# Side-chain substitutions in an antibody Fv against a DUF2849 protein

The target was a DUF2849 domain-containing protein from Alphaproteobacteria.

Target sequence: MVVKVLTANRLIDGQAVWLGADGSWQETINGALVARHAEAVSALEDAGKVAAKANLVVDVNLIDVEERDEGLYPIRLRERIRLSGPTIITLGQSFLKQAS

Starting Fv, with heavy chain (HC) and light chain (LC) each numbered sequentially: VH: QVQLQQSDAELVKPGASVKISCKASGYTFTGYLIHWVKQKPEQGLEWIGYIFPMNSITKYNEKFKGKATLTADKSSSTAYMQLNSLTSEDSAVYFCKMYELEYWGQGTTLTVSS VL: DIVMTQSQKFMSTSLGNRVSVTCKASQNVEIYVAWFQQKPGQSPKTLIYSADRRNSGVPDRFTGSGSGTDFTLTINNVQSEDLAEYFCQQGLVPPATFGGGTKLEIK

Here is the predicted structure of the unmutated complex.
Amino acid sequence: MVVKVLTANRLIDGQAVWLGADGSWQETINGALVARHAEAVSALEDAGKVAAKANLVVDVNLIDVEERDEGLYPIRLRERIRLSGPTIITLGQSFLKQAS
Amino acid sequence: QVQLQQSDAELVKPGASVKISCKASGYTFTGYLIHWVKQKPEQGLEWIGYIFPMNSITKYNEKFKGKATLTADKSSSTAYMQLNSLTSEDSAVYFCKMYELEYWGQGTTLTVSS
Amino acid sequence: DIVMTQSQKFMSTSLGNRVSVTCKASQNVEIYVAWFQQKPGQSPKTLIYSADRRNSGVPDRFTGSGSGTDFTLTINNVQSEDLAEYFCQQGLVPPATFGGGTKLEIK
Repeated sequence: MVVKVLTANRLIDGQAVWLGADGSWQETINGALVARHAEAVSALEDAGKVAAKANLVVDVNLIDVEERDEGLYPIRLRERIRLSGPTIITLGQSFLKQAS
Repeated sequence: QVQLQQSDAELVKPGASVKISCKASGYTFTGYLIHWVKQKPEQGLEWIGYIFPMNSITKYNEKFKGKATLTADKSSSTAYMQLNSLTSEDSAVYFCKMYELEYWGQGTTLTVSS
Repeated sequence: DIVMTQSQKFMSTSLGNRVSVTCKASQNVEIYVAWFQQKPGQSPKTLIYSADRRNSGVPDRFTGSGSGTDFTLTINNVQSEDLAEYFCQQGLVPPATFGGGTKLEIK
């Protein structure tokens, strides 16, 4: 079943994030709030606009995902890459672990 | 377990206002729309509107604009519907409903009588 | 507004029979139809959403079918606890609208 979640990039560090049910932006898609109906999709869009206006996030997008046994699976490849893609902070942490 | 617990039945006079509550438990209140539905025995069911508690954005059936006002209190996980300028046509059972998980409140009976 | 018409206000049947409750939309609502059961003195209970998807905890003797404008709730092997009123609702085009209901009686 294809459903929608709201994703963005956090302004302060560029981290890929997904909007959770508690109104927080989650760093994994597993906590994302799922919208199954047009009214819920509209509510997610509005929440994204509010967050972008408040300079919390950029590049706000609704994306299509499948609900699978192992979790939410984005339909588009670029969104699947974003699940595990590095940020500047993540890359820095990786370099530090290698140096140690 | 999800519960939507509504306030008790109300008996009020024409011209008054009433505020019906819908207290949610067992899920993350902010994440899901709360819908309100009116039921009269011979006139069936009518959708009043919804509120998204995360940001308090509301949508109303045009028929109920000016009659109903929807609010939500995140700290108490409670949605409210205020009905203004009551007439006998407002006598009904009112339900709250959490849309995504298909849970209904038990209903609140409003009787408007002179 | 989209009008949802349930042409039969009352239906009567016997235990174990199969009954079908119909609902017509005044325009194409795709698959966005839900069915509710309401027993006397109780709140509605969602049986079917998205035309043919059974809600959690609903017995498999309840089935939904249809798309576009014509929708059917079928109750197989009718039980005494199925004495209720059944409503359809469209959720595609605001305002969401309900059918007038069909009361099922069991002889």

Nothing was measured in the laboratory; all structures and effects on binding were a model's predictions.

## Candidate 1

The HC substitutions were T to V at position 28 and T to P at position 30. T28 had rested against target A21 and D22, and T30 had hydrogen-bonded to the A21 backbone.

Predicted binding was essentially unchanged, so the starting design remained the incumbent. V28 kept the same neighbors, while P30 touched target D22 but lacked the hydrogen bond. New contacts from LC Y32 to target A38 and LC Y49 to target H37 may have compensated.

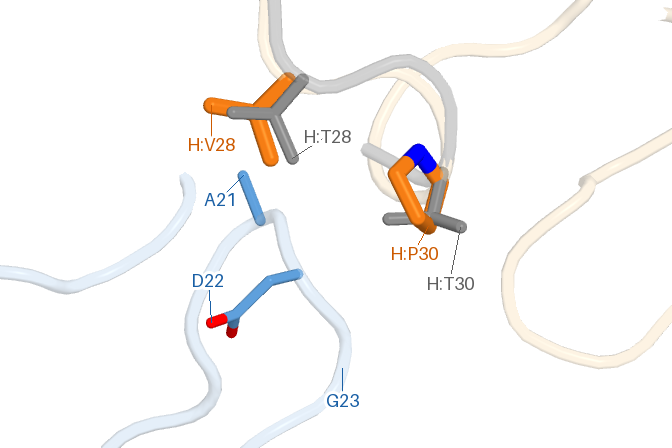
HC T to V at position 28 and T to P at position 30 beside target A21 and D22, with old side chains gray, new ones orange and target residues blue. Throughout, dashed lines are the polar contacts of just the one model drawn; the description keeps to bonds found in a majority of the models.

## Candidate 2

HC G to N at position 31 came with HC Y to R at position 99. G31 had shared a backbone hydrogen bond with target A21, and Y99 had packed against target H37.

The pair was computed to be strongly unfavorable. No reliable bound arrangement emerged, so contacts could not identify the cause.

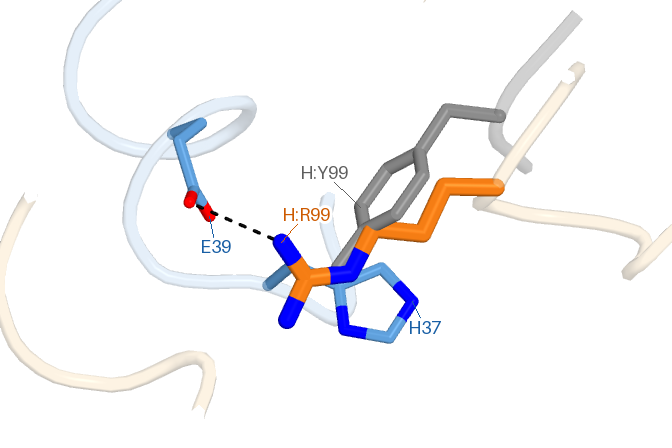
HC Y to R at position 99, with target H37 and E39.

## Candidate 3

The HC took Y to Q at position 99 and E to L at position 100. Y99 had touched target H37, and E100 had formed a salt bridge with target R36.

This candidate came out far behind in the prediction, and its placement was uncertain. Leucine cannot pair with arginine's positive charge, a plausible cost.

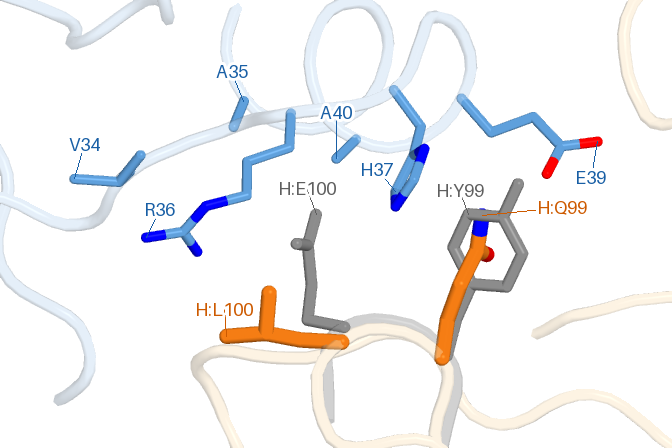
HC Y to Q at position 99 and E to L at position 100, overlaid on the incumbent's pose near target R36 and H37.

## Candidate 4

HC Y to L at position 99 joined HC E to L at position 100, again replacing the partners of target H37 and R36.

Predicted binding was much weaker, with no dependable geometry. The shared loss of E100 made it a suspect here and in candidate 3, although neither isolated it.

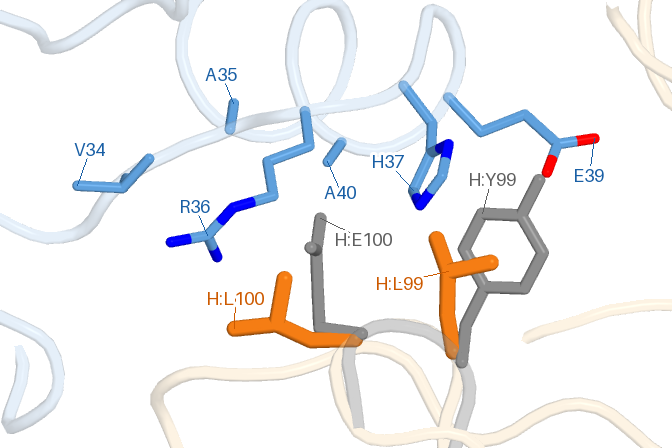
HC Y to L at position 99 and E to L at position 100, overlaid on the incumbent's pose near target R36 and H37.

## Candidate 5

The HC received I to L at position 57 and Y to F at position 99, whose original side chains had contacted target D46 and H37, respectively.

The prediction was about level, and the incumbent stayed. L57 touched target A43 as well as D46, F99 still met H37, and HC E100 reached target A40. The tyrosine hydroxyl therefore seemed dispensable.

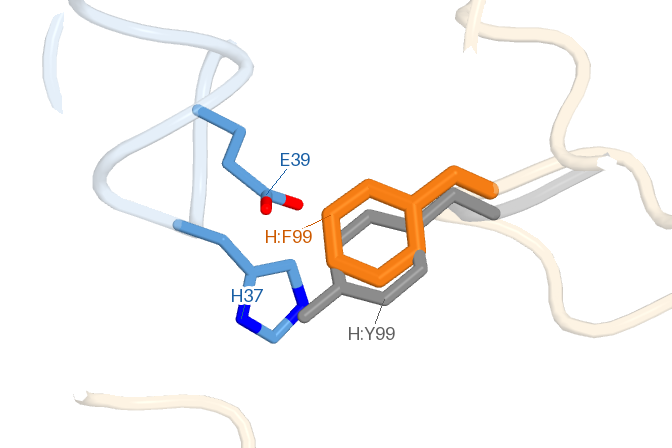
HC Y to F at position 99, beside target H37 and E39.

## Candidate 6

HC F to A at position 52 was paired with LC R to N at position 53. F52 had lain against target A43, and R53 against target M1.

The combination was computed to be highly unfavorable, and the model could not place it convincingly. Removing the ring may have left a hollow over A43's small methyl group.

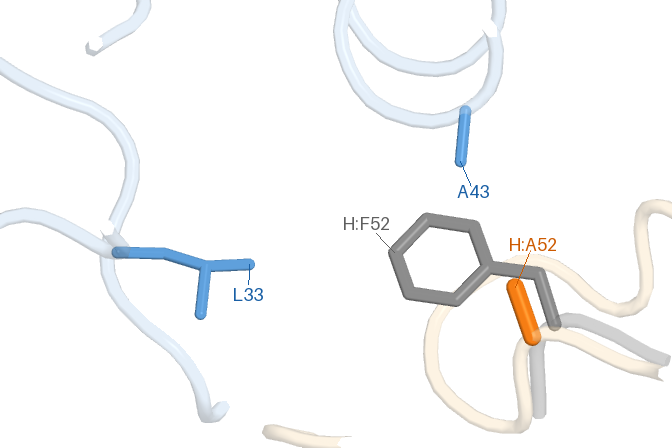
HC F to A at position 52, overlaid on the incumbent's pose with target L33 and A43.

## Candidate 7

This candidate carried HC N to Y at position 55 and LC R to Y at position 53. N55 had only grazed target A43, D46 and A47, while R53 had contacted target M1.

It came out ahead in the prediction and became the incumbent. HC Y55 settled against target A47 and V50, whereas LC Y53 had no consistent partner. HC E100 also gained contact with target A40, and LC Y49 with target H37. Covering a nonpolar patch of helix with a ring was the likeliest benefit.

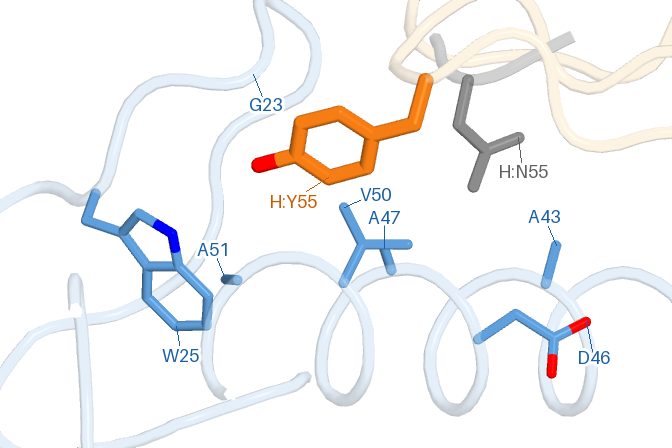
HC N to Y at position 55, with target residues including W25, A47 and V50.

## Candidate 8

HC Y to F at position 32 accompanied the reversal of HC Y to N at position 55. Y32 had touched target L33, and Y55 had covered target A47 and V50.

Predicted binding was weaker. F32 preserved its contact, but N55 merely brushed A47, which supported a role for the ring at 55 without proving it.

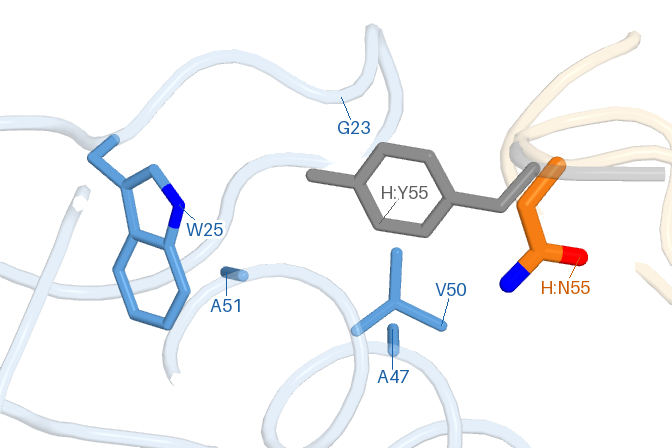
HC Y to N at position 55, near target A47 and V50.

## Candidate 9

The HC substitutions were S to D at position 56 and Y to T at position 99. S56 had made no lasting target contact, and Y99 had leaned on target H37.

Predicted binding was much stronger, and both substitutions entered the incumbent. D56 had no regular partner either, while T99 still touched H37. HC E100 gained a hydrogen bond to target H37, and HC L33 reached target A43. Compact threonine may have let its neighbors fit more closely, although an indirect contribution from D56 remained possible.

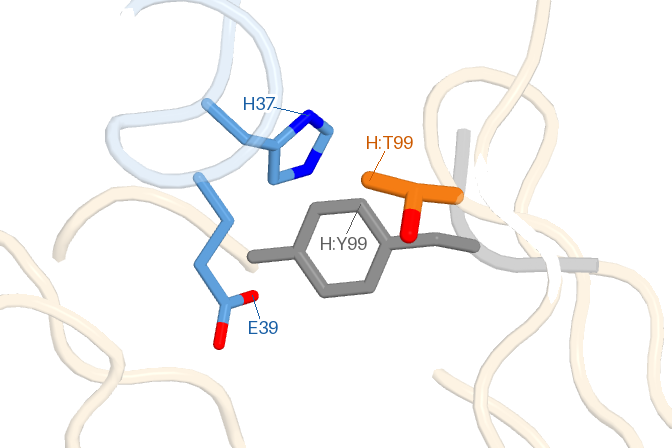
HC Y to T at position 99, with target H37 and E39.

## Candidate 10

The HC took E to N at position 100 and E to D at position 102. E100 had nestled against target A35, R36, H37 and A40, hydrogen-bonding to the R36 and H37 backbone and the H37 side chain. E102 had also hydrogen-bonded to H37.

The candidate fell far behind in the prediction. N100 only skimmed target V34, R36 and H37, D102 lost its hold, and HC H35 parted from target E39. The shorter side chains probably could not reach their hydrogen-bond partners.

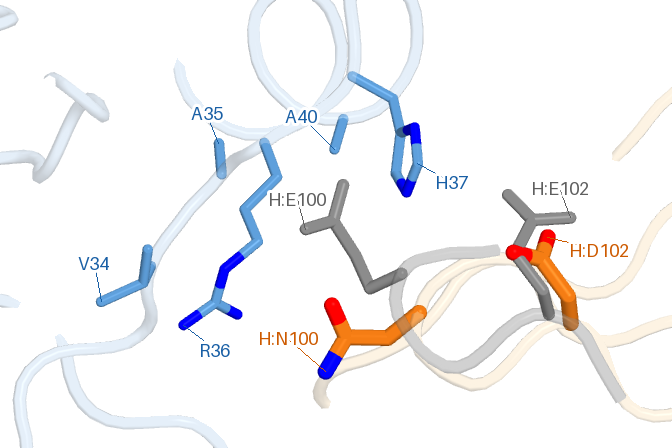
HC E to N at position 100 and E to D at position 102, beside target V34 through H37 and A40.

## Candidate 11

HC F to I at position 52 came with LC Y to I at position 53. F52 had contacted target A43, and in this incumbent Y53 had touched target M1.

These substitutions were computed to be very unfavorable, leaving no trustworthy complex to inspect. Branched isoleucine may have been a poor substitute for a flat ring at either site.

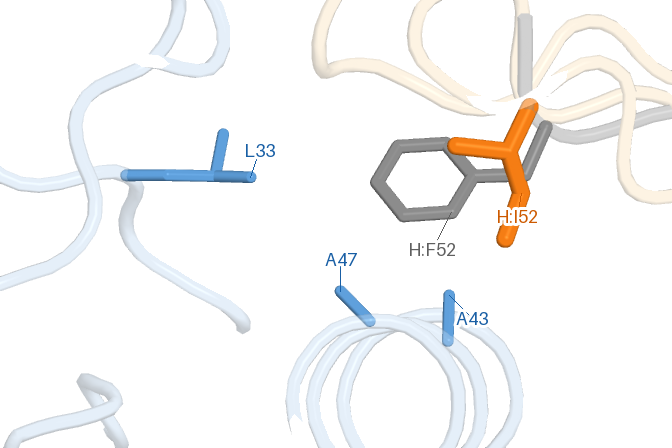
HC F to I at position 52, with target L33, A43 and A47.

## Candidate 12

The HC received T to R at position 28 and M to F at position 54. T28 had touched target A21 and D22, while M54 had fitted against target L19, A21 and G23.

Predicted binding was far weaker, and the binding mode was unresolved. A rigid ring might not have fitted where flexible methionine did, but the arginine could also have been responsible.

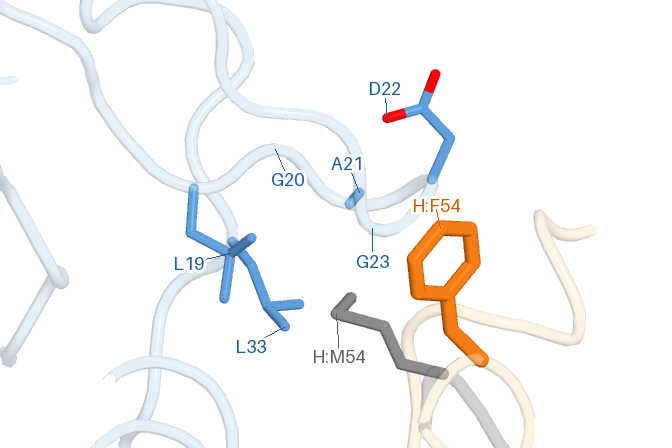
HC M to F at position 54, near target L19 through G23 and L33.

## Candidate 13

HC F to G at position 52 was combined with LC G to D at position 91. F52 had covered target A43, and G91 had lightly touched target A38 and E39.

The pair came out behind in the prediction. G52 lost the contact, HC M54 slipped off target A21, and D91 sat close to the likewise negative target E39. Both lost packing and repulsion plausibly contributed.

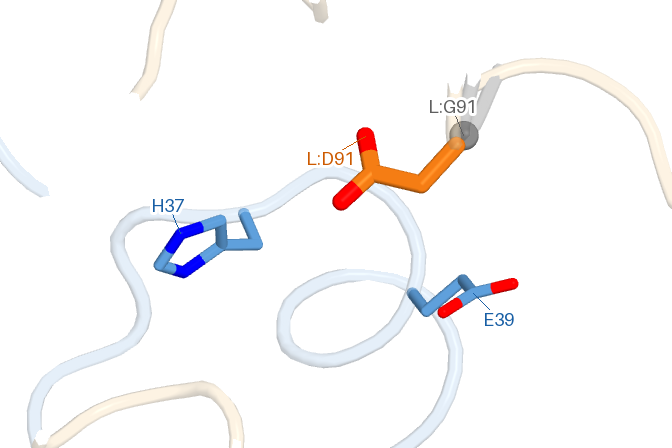
LC G to D at position 91, with target H37 and E39.

## Candidate 14

The LC took Y to R at position 53 and V to D at position 93. Y53 had rested on target M1, while V93 had lacked a stable target partner.

The computed effect was neutral, and the incumbent stood. R53 also touched M1, and D93 engaged nothing consistently. This suggested that candidate 7 owed more to its HC substitution.

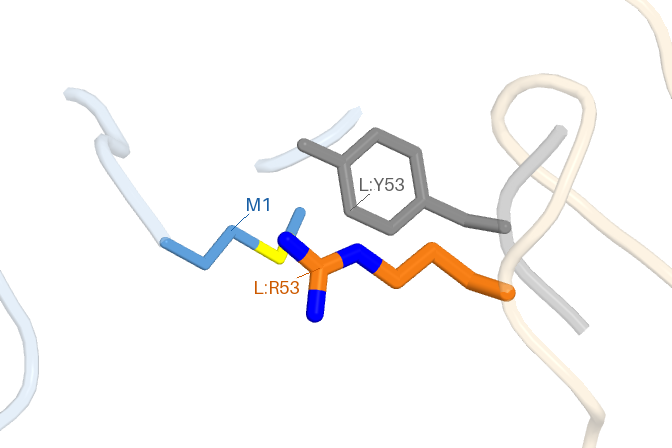
LC Y to R at position 53, beside target M1.

## Candidate 15

The HC substitutions were L to F at position 33 and Y to L at position 50. HC L33 had packed against target E39 and A43, and Y50 had grazed target E39, S42 and D46.

The result was computed to be sharply unfavorable, with no credible placement. Phenylalanine may have crowded the helix, though the contacts could not confirm it.

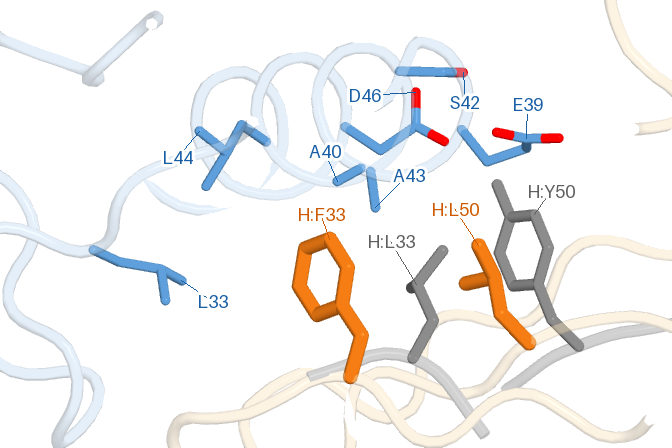
HC L to F at position 33 and Y to L at position 50, near target E39, S42, A43 and D46.

## Candidate 16

HC F to Y at position 52 accompanied HC T to L at position 99. F52 had met target A43, and T99 target H37.

Predicted binding was weaker. Y52 added target A47 and L99 added target E39, but HC M54 lost target A21. The extra bulk may have shifted the antibody enough to loosen existing packing.

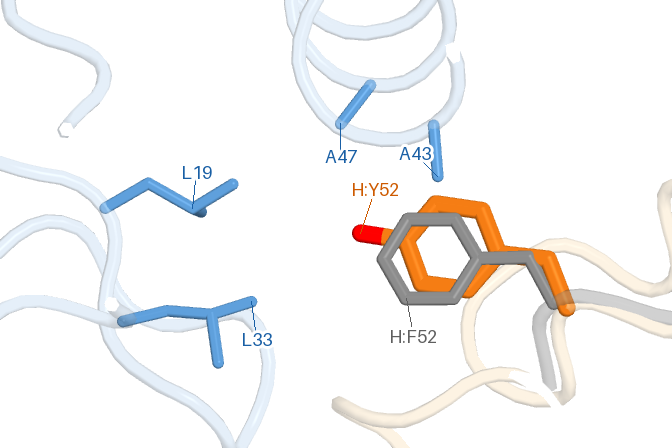
HC F to Y at position 52, with target L19, L33, A43 and A47.

## The resulting design

Candidate 9 was the best overall, far ahead of the start in the prediction, with a moderately confident interface. It carried HC N to Y at position 55, S to D at position 56 and Y to T at position 99, plus LC R to Y at position 53.

Final sequence: VH: QVQLQQSDAELVKPGASVKISCKASGYTFTGYLIHWVKQKPEQGLEWIGYIFPMYDITKYNEKFKGKATLTADKSSSTAYMQLNSLTSEDSAVYFCKMTELEYWGQGTTLTVSS VL: DIVMTQSQKFMSTSLGNRVSVTCKASQNVEIYVAWFQQKPGQSPKTLIYSADYRNSGVPDRFTGSGSGTDFTLTINNVQSEDLAEYFCQQGLVPPATFGGGTKLEIK

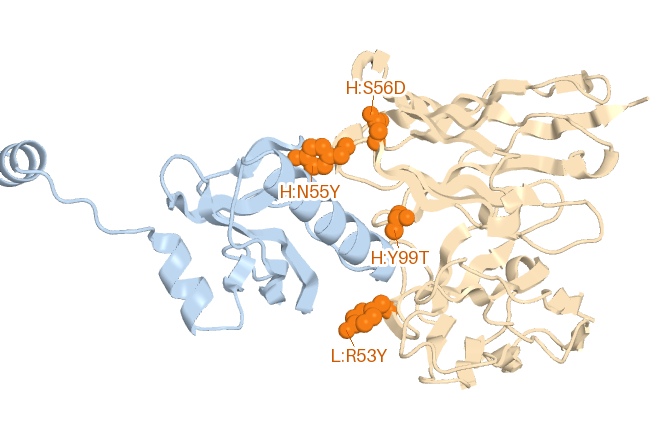
The final complex, with the target pale blue, the antibody pale orange and side chains differing from the start as orange spheres.

## What the predictions favored

The HC carried most of the interface. Along the target helix, the predictions favored nonpolar packing, with HC L33 and F52 over A43 and an aromatic HC Y55 over A47 and V50. Around target A21, the best design kept flexible HC M54 and hydrogen bonds from HC T30 and G31. Near target R36 and H37, the preference was for long, hydrogen-bonding glutamates at HC 100 and 102 and a small threonine at HC 99, adopted together with HC D56. LC 53 accepted either arginine or tyrosine.

Because substitutions came in pairs, individual blame remained an inference. The predictions argued against replacing HC F52 or E100, enlarging HC 33 or 54, and placing an acid at LC 91 beside target E39.